Fitting a nanobody to a charged surface of a bacterial deoxycytidine triphosphate deaminase

A protein surface that mixes charged and aromatic side chains poses an awkward problem. Its charges give up water when a partner covers them and need polar groups in return, while its rings offer nonpolar faces close by. The site studied here, on a bacterial deoxycytidine triphosphate deaminase, crowded lysines, arginines, glutamates and tyrosines onto a patch of loops and helix. All structures and outcomes below were computational predictions, and none was measured in a laboratory.

The target sequence was: MKTDSTELSSPTGIYSDREIAAALADGHIVCDPAPARINGSSVDVTLGYYFYRAGSQGKERLFNPFDETDVRRYFGEYKIAKPWHEVRRRIANQSVAGIDSIKGINDDHPVIVLRPNERILAHTHEFIGILPPGTTSMQARSTTGRIGISACYCAGWGDPGYINRWTMEVHNLNENEYIVLPVGYRIAQIVFSATGPVATEYAKASGNYQANISADLAAVKAAWRPWMLLPRAYASPVELPQPVAGLSEGLL

The starting binder was a 120-residue nanobody: EVQLVESGGGLVQAGGSLRLSCAASGFTVSSYDMTWYRQAPGKEREWVAAIEADGEIFYADSVKGRFTISRDNSKNTVYLQMNSLKPEDTAVYYCNVVMEGDGGEPYRYWGQGTQVTVSS

A model of the two together, with the target as the first chain:
Amino acid sequence: MKTDSTELSSPTGIYSDREIAAALADGHIVCDPAPARINGSSVDVTLGYYFYRAGSQGKERLFNPFDETDVRRYFGEYKIAKPWHEVRRRIANQSVAGIDSIKGINDDHPVIVLRPNERILAHTHEFIGILPPGTTSMQARSTTGRIGISACYCAGWGDPGYINRWTMEVHNLNENEYIVLPVGYRIAQIVFSATGPVATEYAKASGNYQANISADLAAVKAAWRPWMLLPRAYASPVELPQPVAGLSEGLL
Amino acid sequence: EVQLVESGGGLVQAGGSLRLSCAASGFTVSSYDMTWYRQAPGKEREWVAAIEADGEIFYADSVKGRFTISRDNSKNTVYLQMNSLKPEDTAVYYCNVVMEGDGGEPYRYWGQGTQVTVSS
Repeated sequence: MKTDSTELSSPTGIYSDREIAAALADGHIVCDPAPARINGSSVDVTLGYYFYRAGSQGKERLFNPFDETDVRRYFGEYKIAKPWHEVRRRIANQSVAGIDSIKGINDDHPVIVLRPNERILAHTHEFIGILPPGTTSMQARSTTGRIGISACYCAGWGDPGYINRWTMEVHNLNENEYIVLPVGYRIAQIVFSATGPVATEYAKASGNYQANISADLAAVKAAWRPWMLLPRAYASPVELPQPVAGLSEGLL
Repeated sequence: EVQLVESGGGLVQAGGSLRLSCAASGFTVSSYDMTWYRQAPGKEREWVAAIEADGEIFYADSVKGRFTISRDNSKNTVYLQMNSLKPEDTAVYYCNVVMEGDGGEPYRYWGQGTQVTVSS
């Protein structure tokens, strides 16, 4: 059965740069602002403005992500990247040699200062995704990993019709060095893949996107808030595991 | 609507002290990083001090040791205590906050400013 003319039926695997460009042009792939870089089979995504620091300063040694109050205690308030000249003293106050000069970063450019071993929740600047059919995966960039930064643990899949800023778990793996990341740094990349048709409920839930891609994107942008970076395990029912019949009887 | 109202400026002799206030409305000061800037006649606006949501505090070199930023969350107000004032501290002082703006882009809100004049 042939797809109708309103569906992208050409790609059969991982989208190539040509297939990504064509899908951007016809609105099947959304990326706003426009991609910083299209690679051979991916789109680079850039570091956004908002972040949460993890490991807030309570004396408790337990973090309970199933308790909303404890999530708020652990992460505290969201922060916003500030111009380098406003935040450069954070590093100088830590007795770090050579900190007063950062080659390659303009004094007025907003930055996020990552402490040694620090993990933050950050986001892509871009609202990015693919309409059905198709799916997305966030992948690391080799340069970022070689610097000693992990940008995407395993937060990998974007569902068909998911168009949003992606949350990233940005971790400075360097034991002793601060790293300064400017907003707009190409921190990760998105791979797009073909899929078969999705269930009618997914297609209907994404149907508003099909009617008007600009209206759907505008609604997504209007609804987005920095606290959407926070984990919401407390919002899902916690079900106790069923006993494994026979295993507990045989385990000695 | 976000509003910031500075007060406490005035004329003071060198070596004197002033306390500036920034009363905020439309948001909670303890949830955001609050910053003081100043602008002397004929000069660019200059960053002075900040108090971050988590309580960390930073100063420009030119004021460190003389100025103290603080906040009173019950009054939704940020303060700048200015001691050992010098003629070069003469400026309009502005408080400001950066918040999420419409469309998900950060936006910096400024107060109207309060004049500080330090005579020699």

Residues are numbered sequentially along each chain, without an antibody numbering scheme, and CDR1 to CDR3 are the binder's variable loops. Each mutant was made from, and compared with, the best binder so far, called the working design.

The first mutation was Glu100→Pro in CDR3. The glutamate had rested against target Tyr50 and Pro226 and formed a salt bridge with Arg225. The mutation likely made the nanobody a tighter binder, and it was carried forward. Proline gave up the salt bridge and packed against target Tyr50 and Tyr78. Its nonpolar ring may have suited these tyrosines, and its restricted backbone may have steadied the loop.

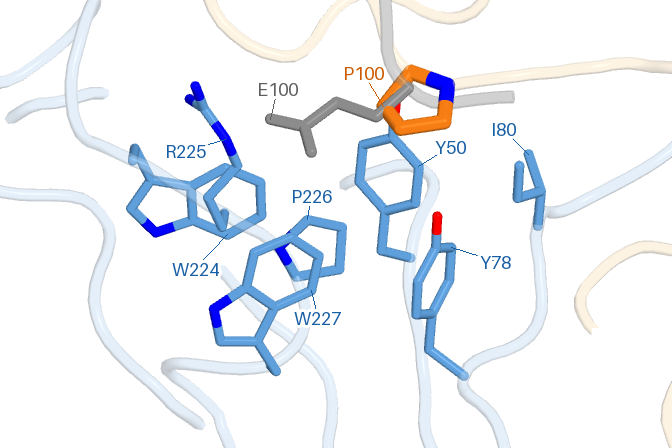
Glu100→Pro near target Tyr50, Tyr78, Arg225 and Pro226, with the old side chain gray, the new one orange and target residues blue. The close-ups each come from a single predicted structure, whose polar contacts are dashed; the text counts only contacts that most of the models share.

Glu52 in CDR2 formed salt bridges with target Lys79 and Arg90. Introducing Glu52→Asp brought a decline in predicted binding, and glutamate was kept. The aspartate only grazed Arg90, which gained binder Asp33 as a partner. With the same charge but one less methylene group, aspartate was probably too short to bridge the two basic residues.

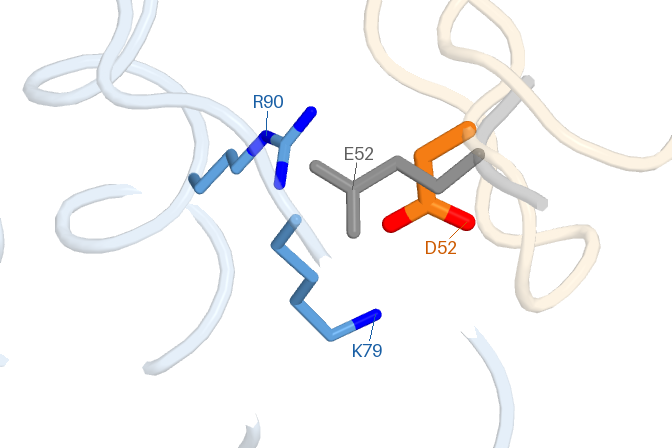
Glu52→Asp beside target Lys79 and Arg90.

The next mutant combined Tyr32→His, Glu52→Gln, Phe58→Ile and Gly103→Pro. Tyr32 had packed against and hydrogen-bonded to target Tyr78, Glu52 had paired with Lys79 and Arg90, Phe58 had lain against Arg89 and Arg90, and Gly103 had brushed Lys221. The modelling suggested that the set greatly loosened binding, and it was dropped. No reliable placement of the binder emerged, so the loss could not be traced to any one mutation.

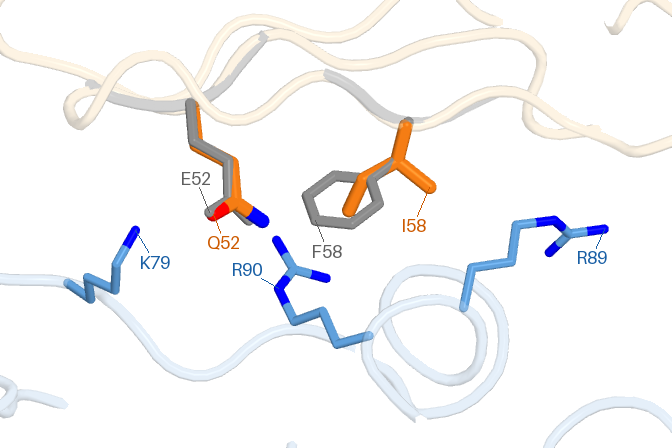
Glu52→Gln and Phe58→Ile, overlaid on the working design's pose, with target Lys79, Arg89 and Arg90.

Asp33→Tyr, Gly103→Glu, Pro106→Arg and Arg108→Lys were then made together. Asp33 had paired with target Lys82 and Arg108 with Glu86, while Gly103 had skimmed Lys221 and Pro106 had nestled against Tyr49, Tyr50 and Ile80. Predicted affinity fell steeply, and the working design stood. Again the binding geometry was uncertain. Removing an acid from beside a lysine and placing a charge on a nonpolar patch were both plausible costs.

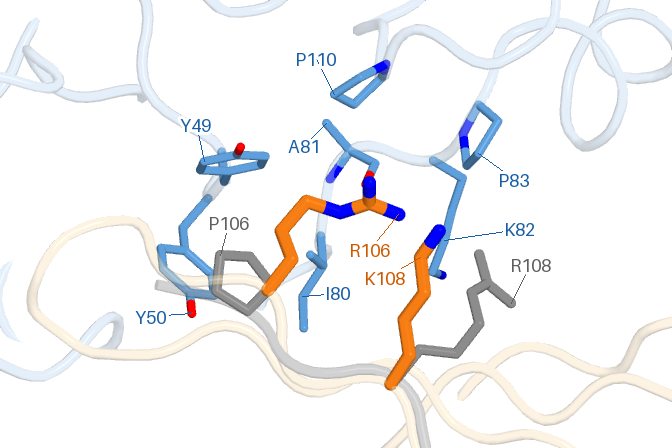
Pro106→Arg and Arg108→Lys, superimposed on the working design's pose, near target Tyr49, Tyr50, Ile80 and Lys82.

Another mutant carried Ala53→Lys, Phe58→Glu, Pro100→Tyr and Glu105→Tyr. Ala53 had no lasting contact, Phe58 lay against target Arg89 and Arg90, Pro100 met Tyr50 and Tyr78, and Glu105 lightly touched Tyr49, Tyr50, His125 and Arg165. The computed association was strongly disfavored, and the set was discarded. Yet every new side chain found a partner: Lys53 reached target Glu77 and Tyr78, Glu58 paired with Arg90, and Tyr100 and Tyr105 hydrogen-bonded to Arg225 and His125, respectively. Binder Tyr32, however, lost its hold on target Tyr78, which may have outweighed these gains.

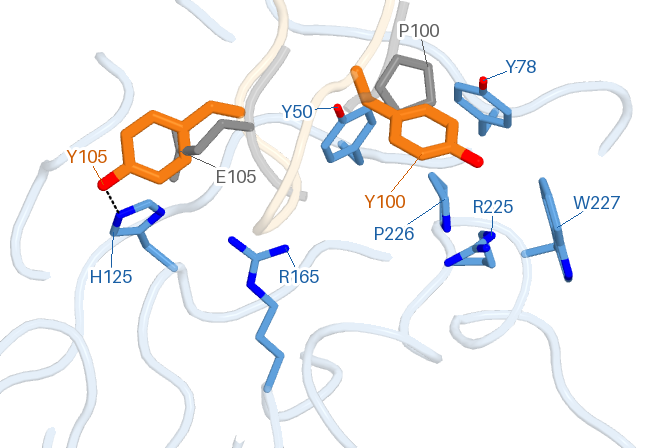
Pro100→Tyr and Glu105→Tyr among target Tyr50, Tyr78, His125 and Arg225.

Asp33→Gly removed the CDR1 side chain that paired with target Lys82. The change was predicted to hurt binding and was not adopted. Glycine made no lasting contact, binder Glu52 lost target Lys79, and binder Phe58 and Tyr59 lost Arg89. The acid thus seemed to help position its neighbors as well as supplying a charge.

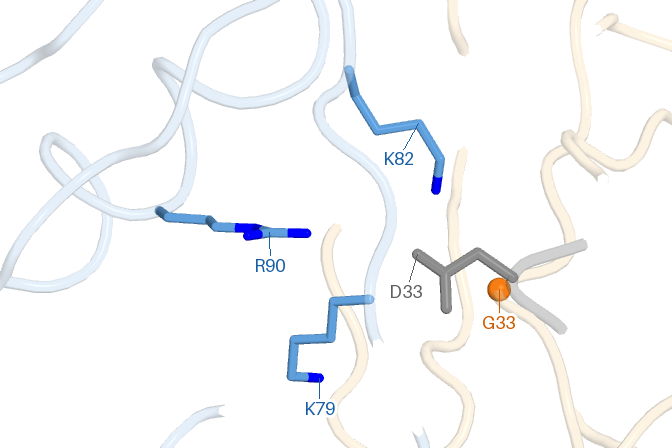
Asp33→Gly near target Lys79, Lys82 and Arg90.

Ala53→Ser added a hydroxyl group at a CDR2 position that had no stable contact with the target. It likely made the binder tighter, and this mutant became the working design. Serine packed against target Glu77. A small polar group may have been a better neighbor for that acid than a methyl group, although no hydrogen bond was seen.

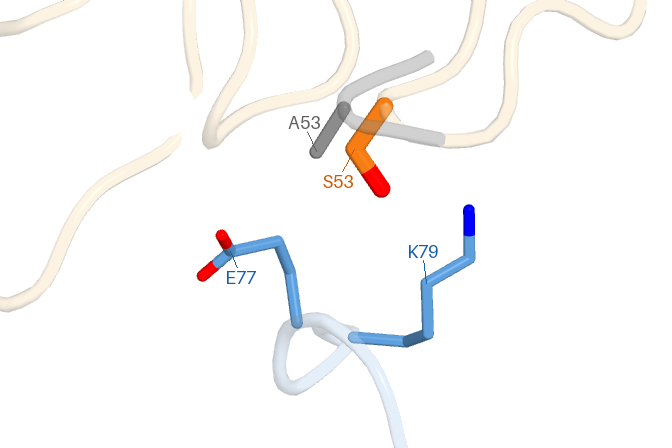
Ala53→Ser beside target Glu77 and Lys79.

Arg108→Lys was next made alone, at the CDR3 residue that formed a salt bridge with target Glu86. It produced a large decline in predicted binding, so arginine stayed. Lysine held no steady contact, and binder Tyr32, Glu56 and Tyr59 lost polar bonds to target Tyr78, Arg115 and Arg89, respectively. Positive charge was evidently not enough, perhaps because the bridge needed arginine's reach and broad guanidinium group. This mutation might also have accounted for much of the loss in the earlier combination that contained it.

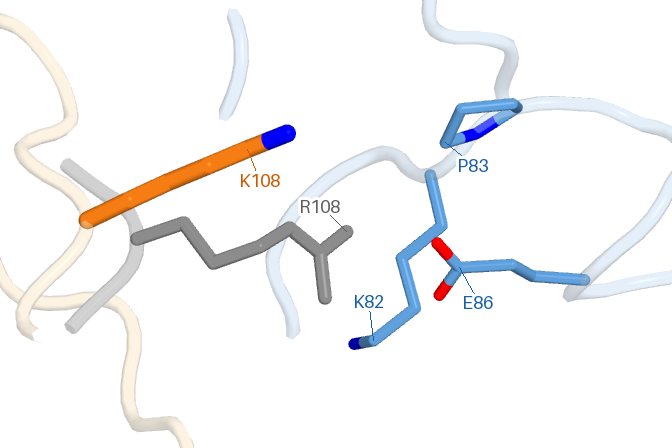
Arg108→Lys near target Lys82, Pro83 and Glu86.

Phe58→Trp enlarged the ring that lay against target Arg89 and Arg90. The modelled complex suggested essentially unchanged binding, and phenylalanine was retained. Tryptophan covered both arginines, as aromatic faces often do, but binder Trp47 and Tyr59 lost contact with Arg89. Any benefit of the larger ring may have been cancelled there.

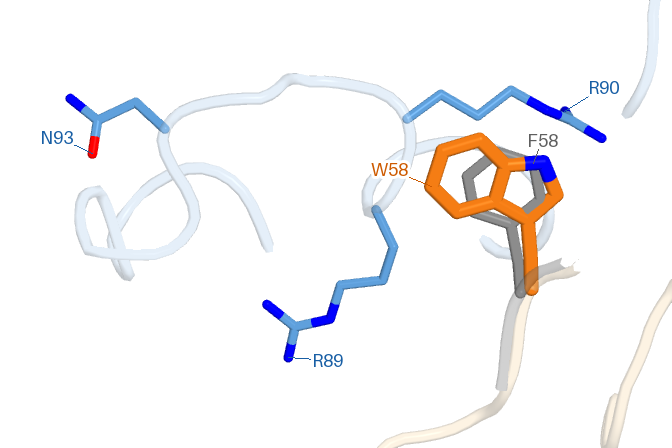
Phe58→Trp with target Arg89, Arg90 and Asn93.

Ser31→Asn, Met99→Arg, Pro100→Leu and Arg108→Asp formed the next mutant. Ser31 and Met99 had only grazed target Glu77 and Ile80, respectively, whereas Pro100 had packed against Tyr50 and Tyr78 and Arg108 had paired with Glu86. Expected affinity fell sharply, and none was kept. Asn31 met target Glu77, Arg99 made only glancing contacts, and Leu100 reached Tyr50, Tyr78, Arg225 and Pro226. Asp108 found no partner, and binder Tyr37 no longer packed against target Glu86. Reversing the charge near that glutamate was a likely cause, though it was not tested alone.

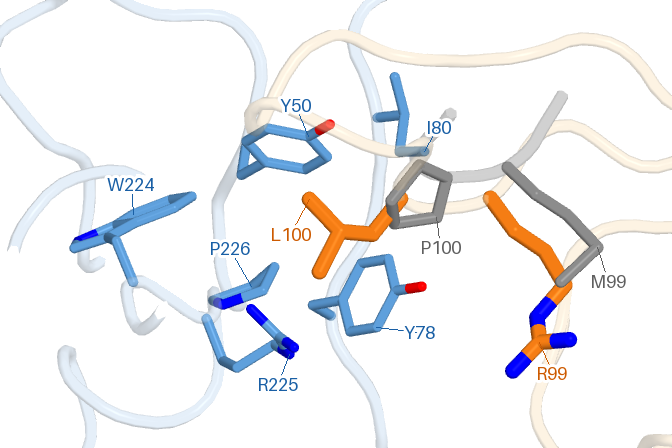
Pro100→Leu and Met99→Arg near target Tyr50, Tyr78, Ile80 and Arg225.

Ser31→Thr added a methyl group to a CDR1 residue that just brushed target Glu77. The predicted association was on par with that of the working design, which kept its serine. Threonine did pack against Glu77, but this contact appeared to be worth little.

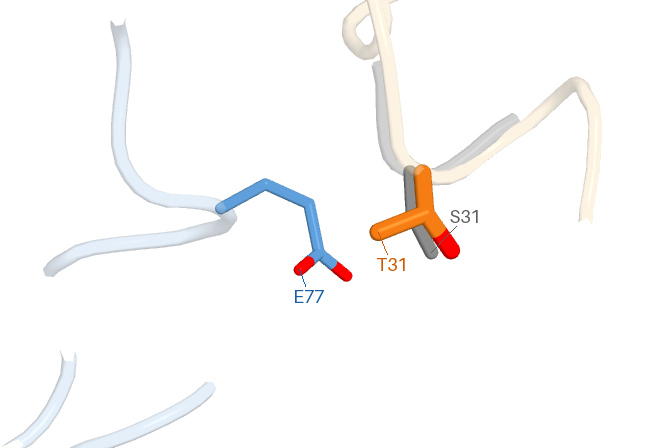
Ser31→Thr beside target Glu77.

A further mutant joined Glu52→Tyr, Ser53→Ala, Pro100→Gly and Arg108→Asp. The old residues had engaged, in order, target Lys79 and Arg90, Glu77, Tyr50 and Tyr78, and Glu86. The changes were computed to hurt binding severely and were rejected. The model gave no dependable arrangement of the complex. All four positions had proved sensitive to single mutations, so the damage may have been shared.

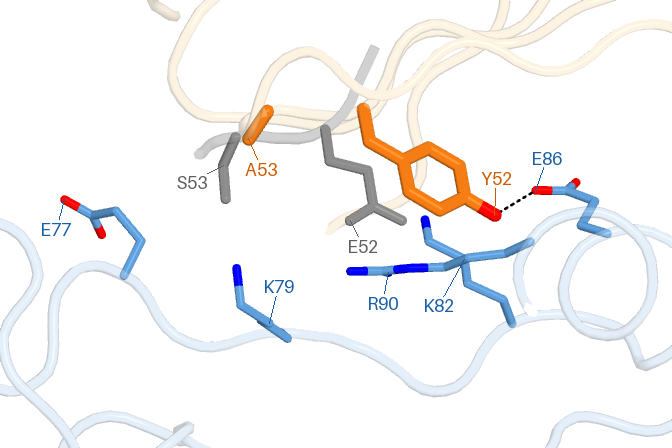
Glu52→Tyr and Ser53→Ala, placed on the working design's pose, with target Glu77, Lys79 and Arg90.

Asp33→Glu, Glu56→Asp, Phe58→Trp and Met99→Ala were introduced together. Asp33 had paired with target Lys79 and Lys82, Glu56 had paired with Arg115, Phe58 had covered Arg89 and Arg90, and Met99 had skimmed Ile80. The set likely made a tighter binder, and all four mutations entered the working design. Glu33 bridged target Lys82 and Arg90, despite approaching the like charge of Glu86, and binder Asp54 picked up Lys79. Trp58 packed against Arg90, while Asp56 and Ala99 only grazed Arg115 and Ile80. The rearranged salt bridges offered a plausible explanation, but no single mutation could be credited, and Phe58→Trp alone had been neutral.

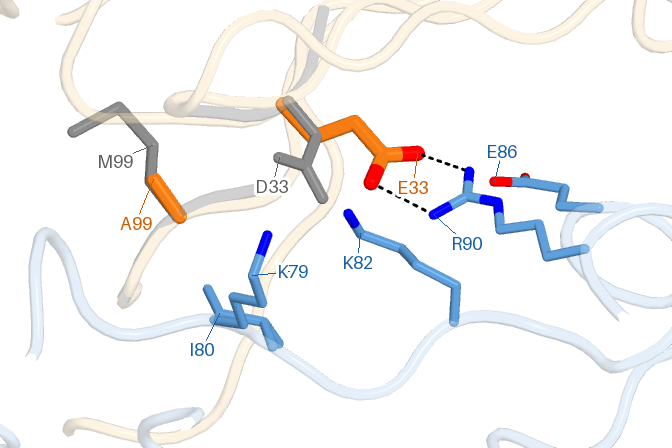
Asp33→Glu and Met99→Ala among target Lys79, Ile80, Lys82, Glu86 and Arg90.

The following mutant carried Ser53→Gly, Asp54→Gly, Trp58→Phe and Gly104→Thr. Ser53 had touched target Glu77, Asp54 had paired with Lys79, Trp58 had covered Arg90, and the Gly104 backbone had hydrogen-bonded to Tyr50. The result was a steep decline in predicted binding, and the set was abandoned. Phe58 still met Arg90, but neither new glycine held a contact, and binder Asp61 lost target Arg89. Thr104 traded Tyr50 for target Phe127, Arg165 and Lys221, which apparently did not repay the losses.

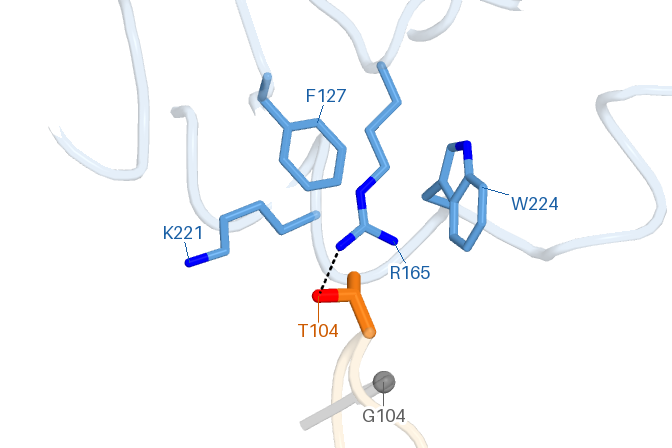
Gly104→Thr near target Phe127, Arg165, Lys221 and Trp224.

Tyr32→Asp replaced the CDR1 ring that packed against and hydrogen-bonded to target Tyr78. The modelled complex suggested much looser binding, and tyrosine remained. Aspartate formed a salt bridge with target Lys82, but the Tyr78 contacts vanished, as did the bridges from binder Asp54 and Asp61 to Lys79 and Arg89. The ring probably served as an anchor that another charge could not replace.

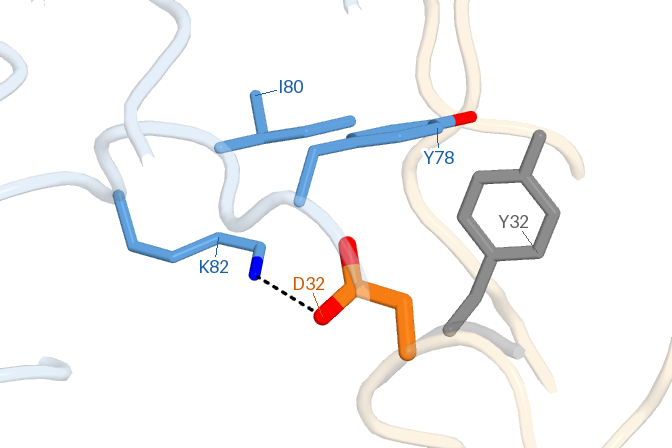
Tyr32→Asp with target Tyr78, Ile80 and Lys82.

Ser31→Arg put a long basic side chain where serine had lightly touched target Glu77 and Tyr78. Predicted affinity stayed about level, and the working design was unchanged. Arginine packed against Glu77 without forming a salt bridge. As with threonine, added contact here seemed to matter little.

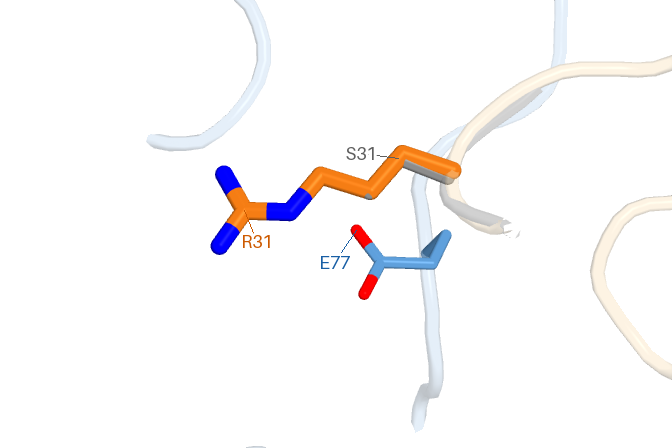
Ser31→Arg beside target Glu77.

Trp58→Phe, Ala99→Ile, Glu105→Thr and Arg108→Gln were also combined. Trp58 had covered target Arg90, Ala99 had brushed Ile80, Glu105 had grazed Tyr50 and His125, and Arg108 had paired with Glu86. The computed association was strongly disfavored, and the mutant was set aside. The binder shifted on the target. Phe58 kept Arg90 and Thr105 skimmed Tyr50, but Ile99 and Gln108 had no steady partners, and binder Tyr32, Tyr37 and Val98 lost interactions with target Tyr78, His85 and Lys82. Losing Arg108 was the leading suspect, given the earlier lysine result.

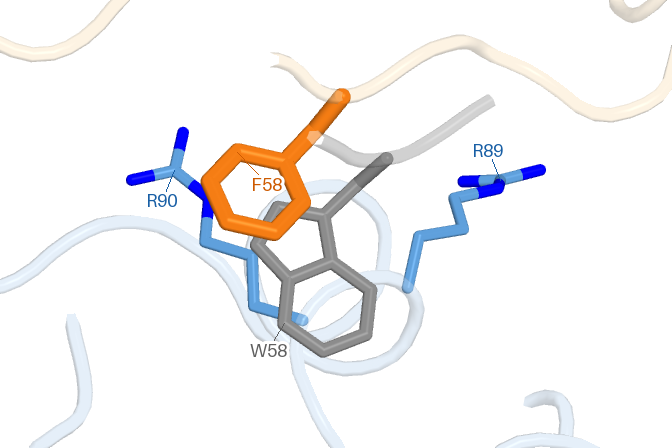
Trp58→Phe with target Arg89 and Arg90.

The best design overall therefore carried Asp33→Glu, Ala53→Ser, Glu56→Asp, Phe58→Trp, Met99→Ala and Glu100→Pro. It was predicted to bind far better than the starting nanobody, with a confidently modelled interface.

Its sequence was: EVQLVESGGGLVQAGGSLRLSCAASGFTVSSYEMTWYRQAPGKEREWVAAIESDGDIWYADSVKGRFTISRDNSKNTVYLQMNSLKPEDTAVYYCNVVAPGDGGEPYRYWGQGTQVTVSS

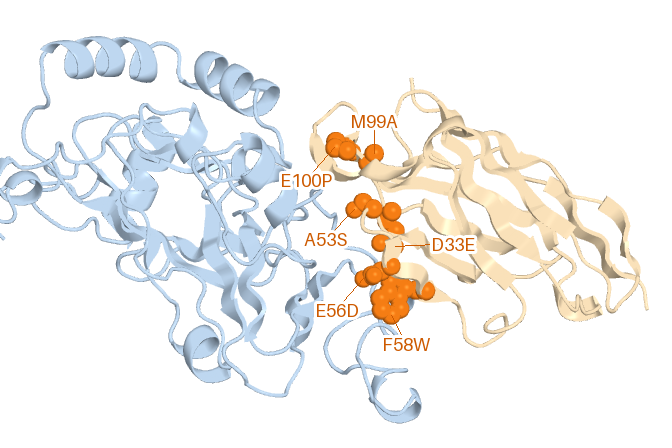
The final complex, with the target pale blue, the binder pale orange and the side chains that differ from the start shown as orange spheres.

The predictions favored a binder that met target Lys79, Lys82 and Arg90 with acids of sufficient reach: glutamate at 52 and an acid at 33, supported by Asp54, with Asp61 facing Arg89. Target Glu86 called for arginine at 108 and was also held by framework Tyr37 and Trp47. Target Tyr78 favored tyrosine at 32, while the patch around Tyr49, Tyr50 and Ile80 was served by Val98, Pro100, Pro106 and the Gly104 backbone, although of these four only position 100 was varied alone. Serine suited position 53, either phenylalanine or tryptophan served at 58, and position 31 tolerated both small and long polar side chains. The predictions argued against shortening Glu52, removing the acid at 33, replacing Arg108 even with lysine, or trading the ring of Tyr32 for new contacts elsewhere.